The starting design is an 82-residue helical minibinder directed at a Sphingomonas protein annotated as containing a DNA mimic protein DMP19 C-terminal domain. All structures and outcomes described here are computed predictions, and none is a laboratory measurement.

Target sequence: MIGSIQVAKADMVAQEPWQLCLQVGYAIERLKERGCEAELSLDALHFANLWEYLGEITNGGHAQYHENEEDCTRHLEGMSELLLRIGLPGHADLLNKFGRVVVENEDHILDLWASGDHMAAKELFYNLDDHFAELERREGKLQDHLRNWLAQQPWIVTEEDQR

Starting design: MATIKEVVEGILEQFKKNPEKLKDIVSEEELEKMLKFVEENDITDDLGYDPEKLSEELDTMSKEEYAFLIFWVFRVVARHKR

This is the structural model for those sequences.
């Protein structure tokens, strides 16, 4: 039980990849709320961060992820390591590039925000968004890769006869 | 900018109008619990939506977009509980 995440069979077999990913994400956050974070594998913790990243960039790009995640650069190493284990080095490299843009432009971004030039701040991230789109065209959607990887994890357990 | 309260209220309203769209993503009970928590703790985080356009955007969102938005809301609420 400890370190295992229970999912419904319906979520495991769902056509849409977000169904499994979402339920696993919920379960991880609920365990963290209960003080049970130490019982989670590092892969589970990094997956939850990746799922949030994917949602942010799908909605408003890497600029949105930077704006909404106060300490986003703290999570990048773990997320990148997981992407490499999944077999997605292009996405790992993209995260590393994002981290460099943030670090190299930290003061410049702050100045642009302070002056109200939010569009110029966002433009610093546009080529990363293009890169993400190209990776998905070439390799398939990240959410499909994450769902398929999750379905094979020993810490995911299917609830056969319960809800 | 729309607050997390306004977003959760909008999502709950959409759930009541069309539960088939959202029932695989979140329960009405969970939405109500999040709203109650946000209200009781005066959580004022904003989520980057124009409050005047929020209803229209929520009405046109796909299930996939809702899955991402609702997880984001869930995680913001979870941070406040820690």
């Amino acid at each position: 039980m400890i370190g295992s995440i229970q999912v419904a069979k319906a979520d495991m077999v769902a056509q849409e990849p977000w169904q499994l990913c979402l339920q696993v994400g919920y379960a991880i956050e609920r365990l963290k709320e209960r003080g049970c974070e130490a019982e989670l594998s590092l892969d589970a913790l990094h997956f939850a961060n990746l799922w949030e990243y994917l949602g942010e960039i799908t909605n408003g790009g890497h600029a949105q992820y930077h704006e909404n995640e106060e300490d986003c650069t703290r999570h990048l190493e773990g997320m990148s390591e997981l992407l490499l284990r999944i077999g997605l080095p292009g996405h790992a490299d993209l995260l590393n590039k994002f981290g460099r843009v943030v670090v190299e432009n930290e003061d410049h971004i702050l100045d642009l925000w302070a002056s109200g030039d939010h569009m110029a701040a966002k433009e610093l991230f546009y080529n990363l968004d293009d890169h993400f789109a190209e990776l998905e065209r070439r390799e398939g959607k990240l959410q499909d890769h994450l769902r398929n990887w999750l379905a094979q994890q020993p810490w995911i357990v299917t609830e056969e006869d319960q809800r | 900018m729309a607050t997390i309260k306004e977003v959760v209220e909008g999502i709950l309203e959409q759930f009541k109008k069309n539960p088939e769209k959202l029932k695989d993503i979140v329960s009405e009970e969970e939405l109500e619990k999040m709203l109650k928590f946000v209200e009781e703790n005066d959580i004022t985080d904003d989520l980057g939506y124009d409050p005047e356009k929020l209803s229209e955007e929520l009405d046109t969102m796909s299930k996939e977009e809702y899955a991402f938005l609702i997880f984001w809301v869930f995680r913001v609420v979870a941070r406040h509980k820690r």

The binder lays its fifth helix across a largely helical face of the target. At one end, binder Lys63, Glu64 and Ala67, together with Ile25 from the second helix, gather around target Trp18. In the middle, binder Phe68 rests against target Trp51, Leu54, Gly55 and Thr58, while Phe71 and Phe74 cover the area around target Tyr26, and Trp72 reaches target Glu56 and Asn68. At the other end, binder Arg75, Arg79, Lys81 and Arg82 form salt bridges with an acidic patch made of target Glu29, Glu33, Glu52 and Glu69. Each variant is made from, and compared with, the working design, the best one up to that point.

## Variant 1: positions 61 and 78

Met61 to Lys and Ala78 to Met are evaluated together, and the prediction for binding is favorable. Ala78 only grazes target Glu29, whereas the longer methionine lies against both Glu29 and Glu33. Lys61 comes just within reach of target Asn59, where methionine had no stable contact. Binder Arg79 and Lys81 lose their salt bridges, so the added packing may outweigh some charge pairing, though neither mutation is tested alone. Both enter the working design.

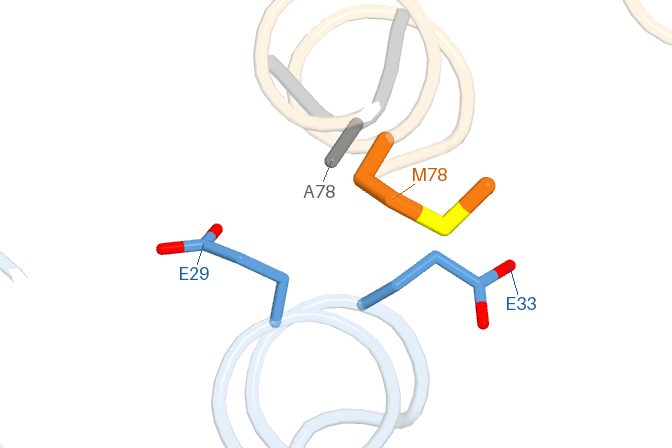
Ala78 to Met beside target Glu29 and Glu33, with the old side chain in gray, the new one in orange and target residues in blue. These views use one predicted model apiece and draw its polar contacts as dashes; a bond that most other predictions lack is treated as absent in the text.

## Variant 2: positions 25, 68 and 75

Carrying Ile25 to Lys, Phe68 to Leu and Arg75 to Phe, the binder is predicted to bind far worse than the working design. Lys25 and Leu68 keep the partners of the residues they replace. Phe75 still lies against target Glu29 and Glu52, but forfeits arginine's salt bridges to them and its hydrogen bonds to Asn49 and the Ala48 backbone. Placing an uncharged ring between carboxylates is the likeliest cost, and new hydrogen bonds from the binder loop at positions 46 to 49 do not make up the loss. The variant is discarded.

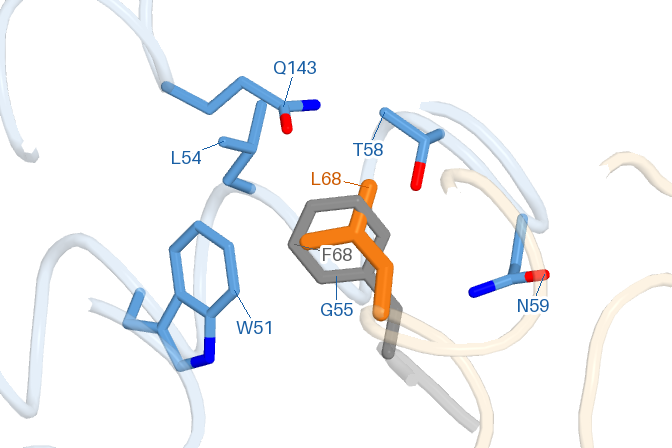
Phe68 to Leu among target Trp51, Leu54, Gly55 and Thr58.

## Variant 3: positions 24, 68 and 75

Predicted binding with Asp24 to Gln, Phe68 to His and Arg75 to Lys improves. Lys75 gives up arginine's hydrogen bonds but keeps the positive charge, pairing with target Glu52 and Glu69. His68 occupies the same site as phenylalanine with a smaller, more polar ring, and Gln24 gains a backbone hydrogen bond to target Gln19. Binder Tyr49 and Lys61 also form hydrogen bonds to target Asn59. The gain cannot be assigned to any one mutation, and all three are carried forward.

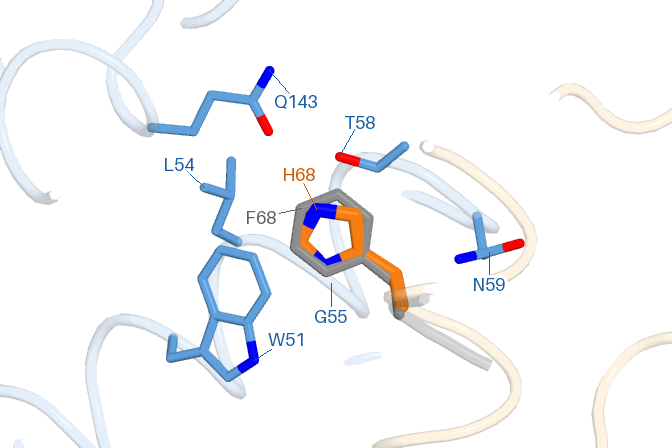
Phe68 to His, shown with target Trp51, Leu54, Thr58 and Gln143.

## Variant 4: positions 24, 68 and 82

Gln24 to Leu, His68 to Arg and Arg82 to Thr probably leave the binder holding the target less tightly, according to the prediction. Leu24 loses the backbone hydrogen bond to target Gln19, while Thr82 stays against target Glu33 without a charge to complement it. Arg68 retains histidine's neighbors and adds hydrogen bonds to target Thr58 and Gln143. The contacts give no clear explanation, although a long, charged side chain may be costly beside target Trp51 and Leu54. The working design is unchanged.

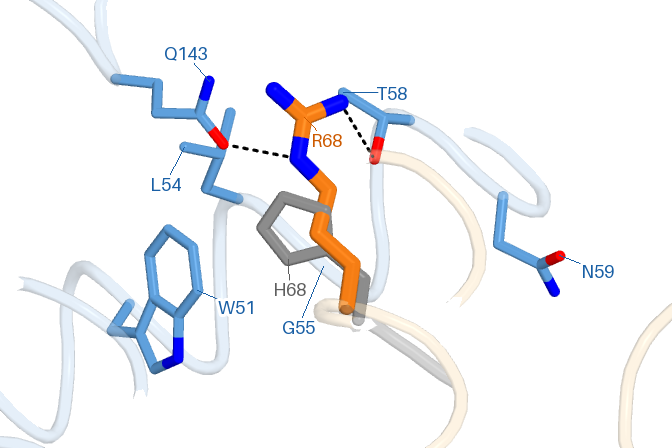
His68 to Arg near target Trp51, Leu54, Thr58 and Gln143.

## Variant 5: positions 24 and 72

As for Gln24 to Gly and Trp72 to Leu, the binder is expected to bind much like the working design. Tryptophan by now only skims target Glu56 and Asn68, whereas the smaller leucine settles against Glu52, Gly55, Glu56 and Asn59. Binder His68 gains a hydrogen bond to target Gln143, and Gly24 loses the one to Gln19. These changes may cancel, or each may matter little. Neither mutation is adopted from this variant.

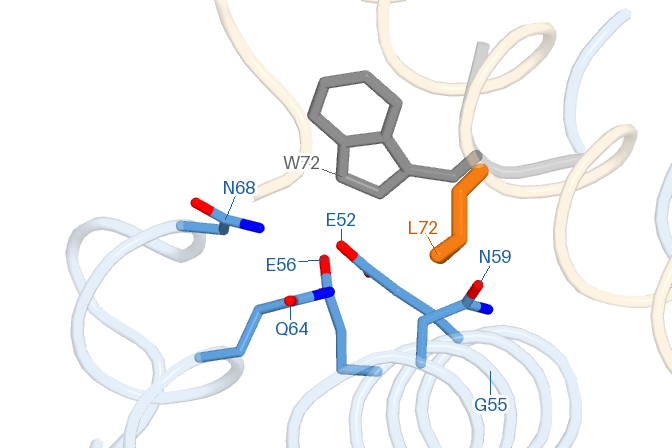
Trp72 to Leu beside target Glu52, Gly55, Glu56 and Asn59.

## Variant 6: positions 1, 68 and 75

Met1 to Phe, His68 to Glu and Lys75 to Tyr are assessed together, and the prediction is strongly unfavorable. The binder can no longer be placed reliably on the target, so there are no new contacts to interpret. Tyr75 removes the charge that paired with target Glu52 and Glu69, and Glu68 brings a negative charge to a partly hydrophobic site on an already acidic face. Either could be responsible, and an effect of Phe1, replacing a contact with target His118, cannot be excluded. The variant is dropped.

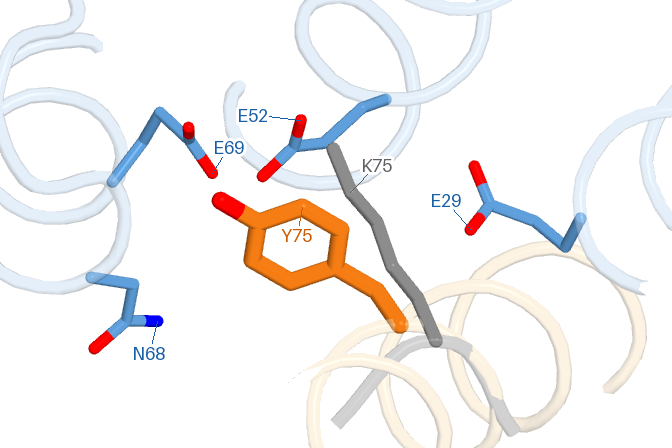
Lys75 to Tyr, with the variant laid onto the earlier design's pose, near target Glu29, Glu52 and Glu69.

## Variant 7: positions 47, 64 and 68

With Leu47 to Lys, Glu64 to Tyr and His68 to Arg, the binder is predicted to bind far more weakly. Tyr64 still touches target Trp18 and Gln143, but lacks glutamate's salt bridge to Lys141 and hydrogen bond to Gln143. Arg68 holds only target Trp51, losing Leu54, Gly55 and Thr58, while position 47 remains marginal. Binder Ile25 also loses its contacts with target Trp18, Leu22 and Tyr26, which suggests that the bulkier pair at 64 and 68 unseats this end of the interface. Nothing is retained.

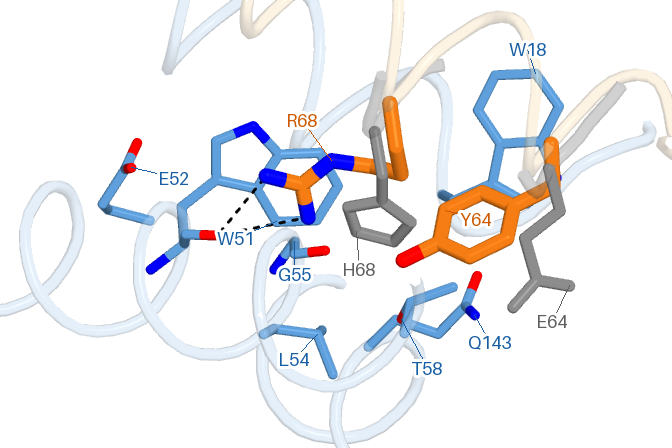
His68 to Arg and Glu64 to Tyr, with target Trp18, Trp51, Thr58 and Gln143.

## Variant 8: positions 24 and 65

Modelled binding with Gln24 to Gly and Glu65 to Gln holds about level. Glycine here preserves the hydrogen bond to target Gln19, as is possible for a bond made through the backbone. Gln65, like the glutamate, only brushes target Thr58 and Asn59. Neither side chain appears to contribute much, and the working design stands.

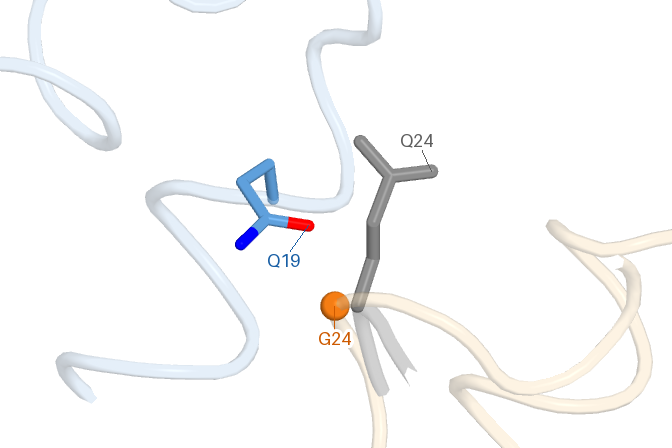
Gln24 to Gly next to target Gln19.

## Variant 9: positions 64 and 67

Glu64 to Gln and Ala67 to Thr are expected to loosen the binder's hold on the target. Glutamine is close to glutamate in shape and hydrogen-bonds to target Lys141 and Gln143, but it cannot form the salt bridge and no longer lies against Trp18. Thr67 extends alanine's contact with target Trp18 to Leu22 and Trp51. The missing charge is a plausible cause, although threonine, branched and less suited to a helix, could also crowd the site. Both mutations are set aside.

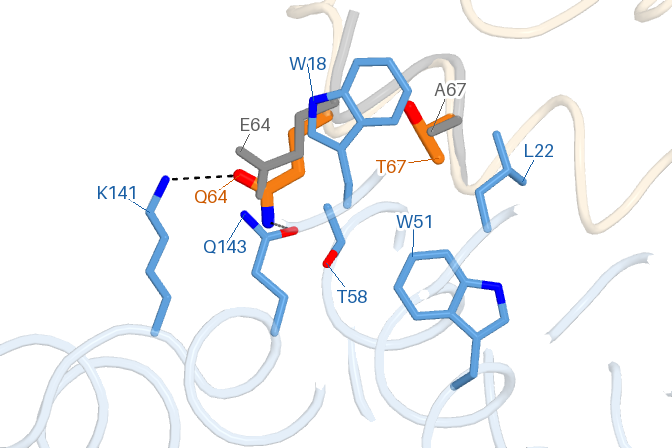
Glu64 to Gln and Ala67 to Thr among target Trp18, Leu22, Trp51, Lys141 and Gln143.

## Variant 10: positions 46, 47 and 72

In the case of Asp46 to Asn, Leu47 to Met and Trp72 to Leu, the prediction is tighter binding. Leu72 again trades tryptophan's glancing contacts for a closer fit against target Glu52, Gly55 and Glu56. Binder His68 gains its hydrogen bond to target Gln143, and Lys75 a salt bridge to Glu29. Asn46 and Met47 remain on the fringe, near target Asn68. Since Leu72 brought no net gain in variant 5, the loop mutations may contribute, perhaps by removing a negative charge near an acidic surface. All three join the working design.

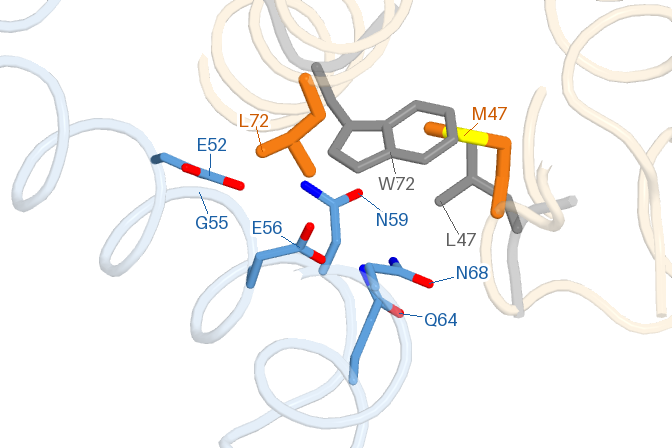
Trp72 to Leu and Leu47 to Met, with target Glu52, Gly55, Glu56, Gln64 and Asn68.

## Variant 11: positions 68, 74 and 82

His68 to Tyr, Phe74 to Tyr and Arg82 to Lys are evaluated as a set, and the computed effect on binding is strongly unfavorable. Tyr68 keeps all of histidine's partners, but Tyr74 loses target Arg30. Lys82 makes no stable contact, where arginine paired with target Glu29 and lay along Lys32 and Glu33. Binder Arg79 also loses its salt bridge to target Glu69. The larger rings may shift the helix, but these chemically modest changes cannot be separated. The variant is not kept.

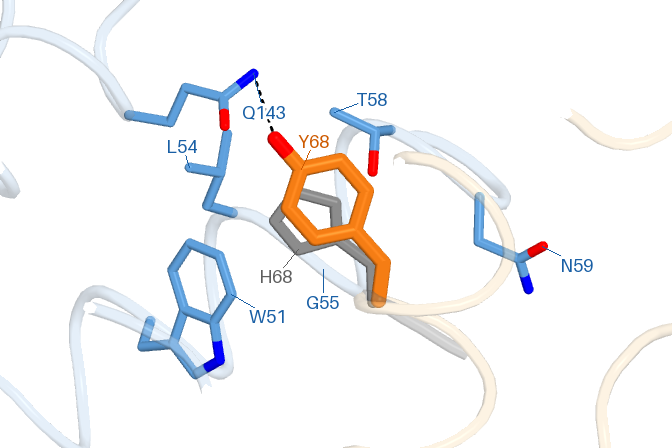
His68 to Tyr beside target Trp51, Leu54, Thr58 and Gln143.

## Variant 12: positions 61 and 64

Carrying Lys61 to Tyr and Glu64 to Met, the binder is predicted to bind worse than the working design. Tyr61 rests against target Asn59 without lysine's hydrogen bond, and Met64 keeps Trp18 but loses Lys141 and Gln143. The hydrogen bonds from binder Tyr49 to target Asn59 and from binder His68 to target Gln143 disappear too. Nonpolar contact seems a poor substitute for this polar network, and both mutations are rejected.

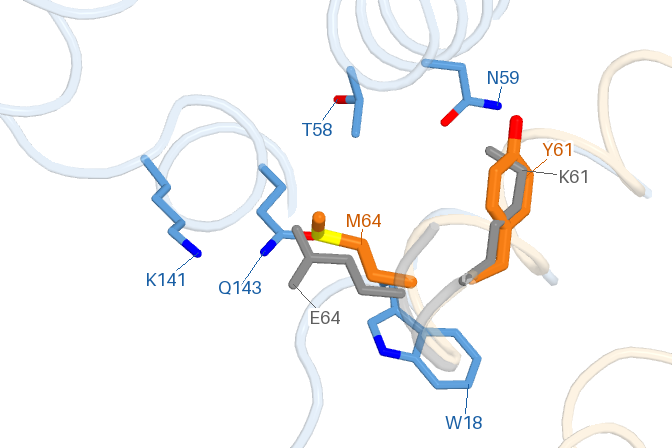
Glu64 to Met and Lys61 to Tyr, with target Trp18, Asn59, Lys141 and Gln143.

## Variant 13: positions 63 and 65

Predicted binding with Lys63 to Gln and Glu65 to Gln stays about the same. Gln63 sits more closely against target Trp18 than lysine does, and position 65 remains barely in reach of target Thr58 and Asn59. Unlike Glu64 between them, these residues have no charged partner on the target, which may explain their tolerance. The working design is left as it is.

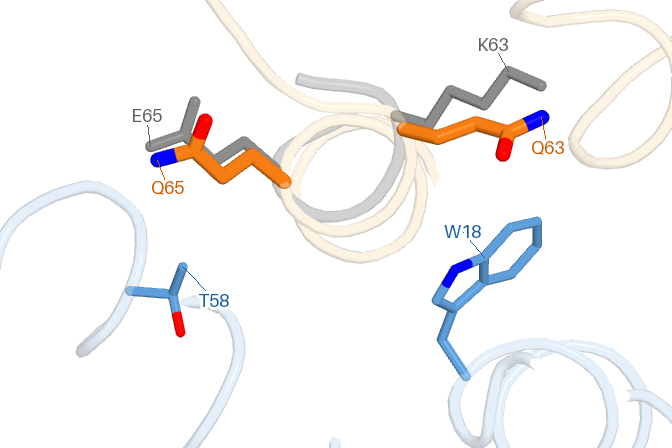
Lys63 to Gln and Glu65 to Gln near target Trp18 and Thr58.

## Variant 14: positions 71, 75 and 78

Phe71 to Lys, Lys75 to Asn and Met78 to Trp probably leave the binder far more loosely bound, as modelled. Phe71 spans target Leu22, Gly25, Tyr26, Glu29, Trp51 and Glu52, and lysine retains only Trp51. The short, neutral Asn75 loses the salt bridges to target Glu29 and Glu52, while Trp78 keeps Glu33 but not Glu29 or Arg30. Central packing and charge pairing are lost together, so their shares are unknown. The variant is discarded.

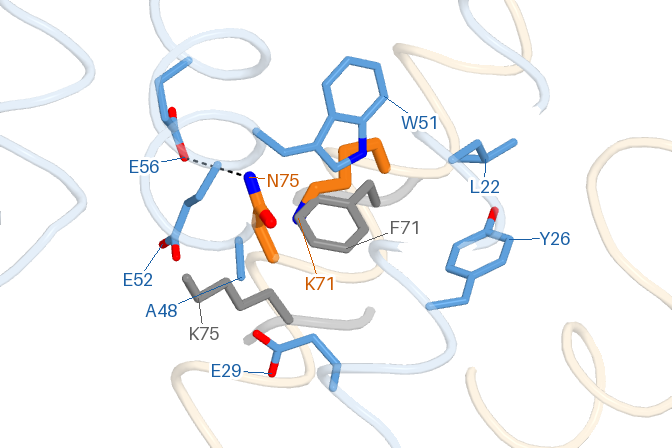
Phe71 to Lys and Lys75 to Asn among target Leu22, Tyr26, Glu29, Trp51 and Glu52.

## Variant 15: positions 1 and 24

For Met1 to Arg and Gln24 to Gly, computed binding is about that of the working design. Where methionine has no stable contact, Arg1 forms a salt bridge with target Glu67 and a hydrogen bond with His118. Position 24 is marginal before and after. Contacts made by a potentially mobile chain end may be worth little, and neither mutation is adopted.

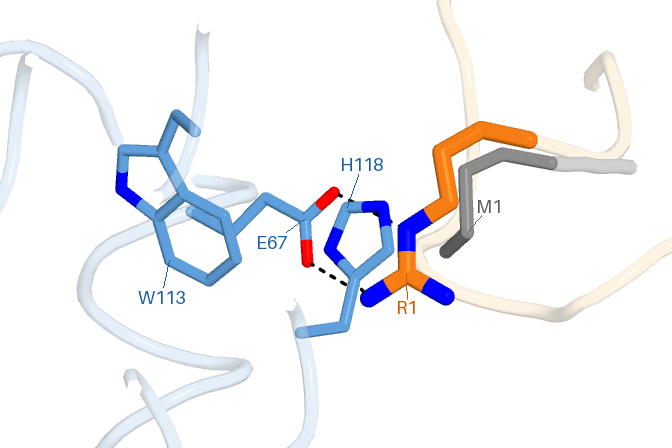
Met1 to Arg beside target Glu67, Trp113 and His118.

## What the target asks of a binder

The best design overall is variant 10, which combines the mutations of variants 1, 3 and 10. Its interface is modelled with confidence, and it is predicted to bind far better than the starting design.

Final design: MATIKEVVEGILEQFKKNPEKLKQIVSEEELEKMLKFVEENDITDNMGYDPEKLSEELDTKSKEEYAHLIFLVFKVVMRHKR

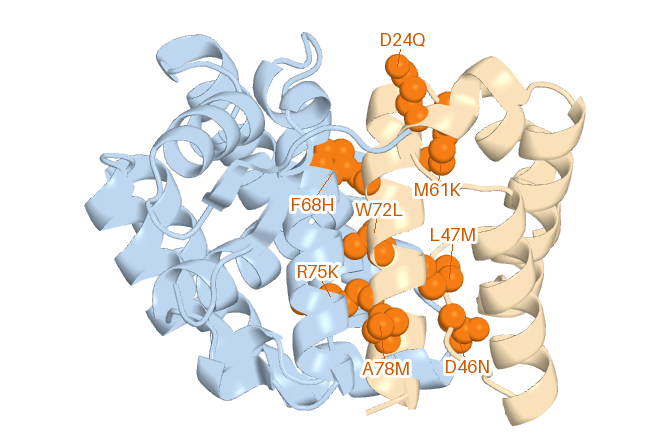
The final complex, with the target in pale blue, the binder in pale orange and the side chains that differ from the start as orange spheres.

The predictions favor a helix with a nonpolar center and charges matched to the target at either end, although mutations were always made in groups and individual roles remain inferences. Binder Phe71 and Phe74 cover the surface around target Tyr26, flanked by Leu72 and Met78, while Ile25 and a small Ala67 meet target Trp18. Position 68, beside target Trp51, suits a compact ring, with histidine also able to hydrogen-bond to Gln143. Every variant with leucine, arginine, glutamate or tyrosine there fares worse.

Toward the target's acidic patch, the predictions favor lysine or arginine at binder position 75, supported by Arg79 and Arg82, and variants with an uncharged residue at 75 all fare far worse. At the opposite end they favor Glu64, facing target Lys141 and Gln143, and hydrogen bonds from Tyr49 and Lys61 to target Asn59. Binder positions 1, 24, 63 and 65 tolerate at least some substitutions. The changes to avoid are neutralizing position 64 or 75, giving up the ring at 71, and trading a well-matched polar partner for bulk alone.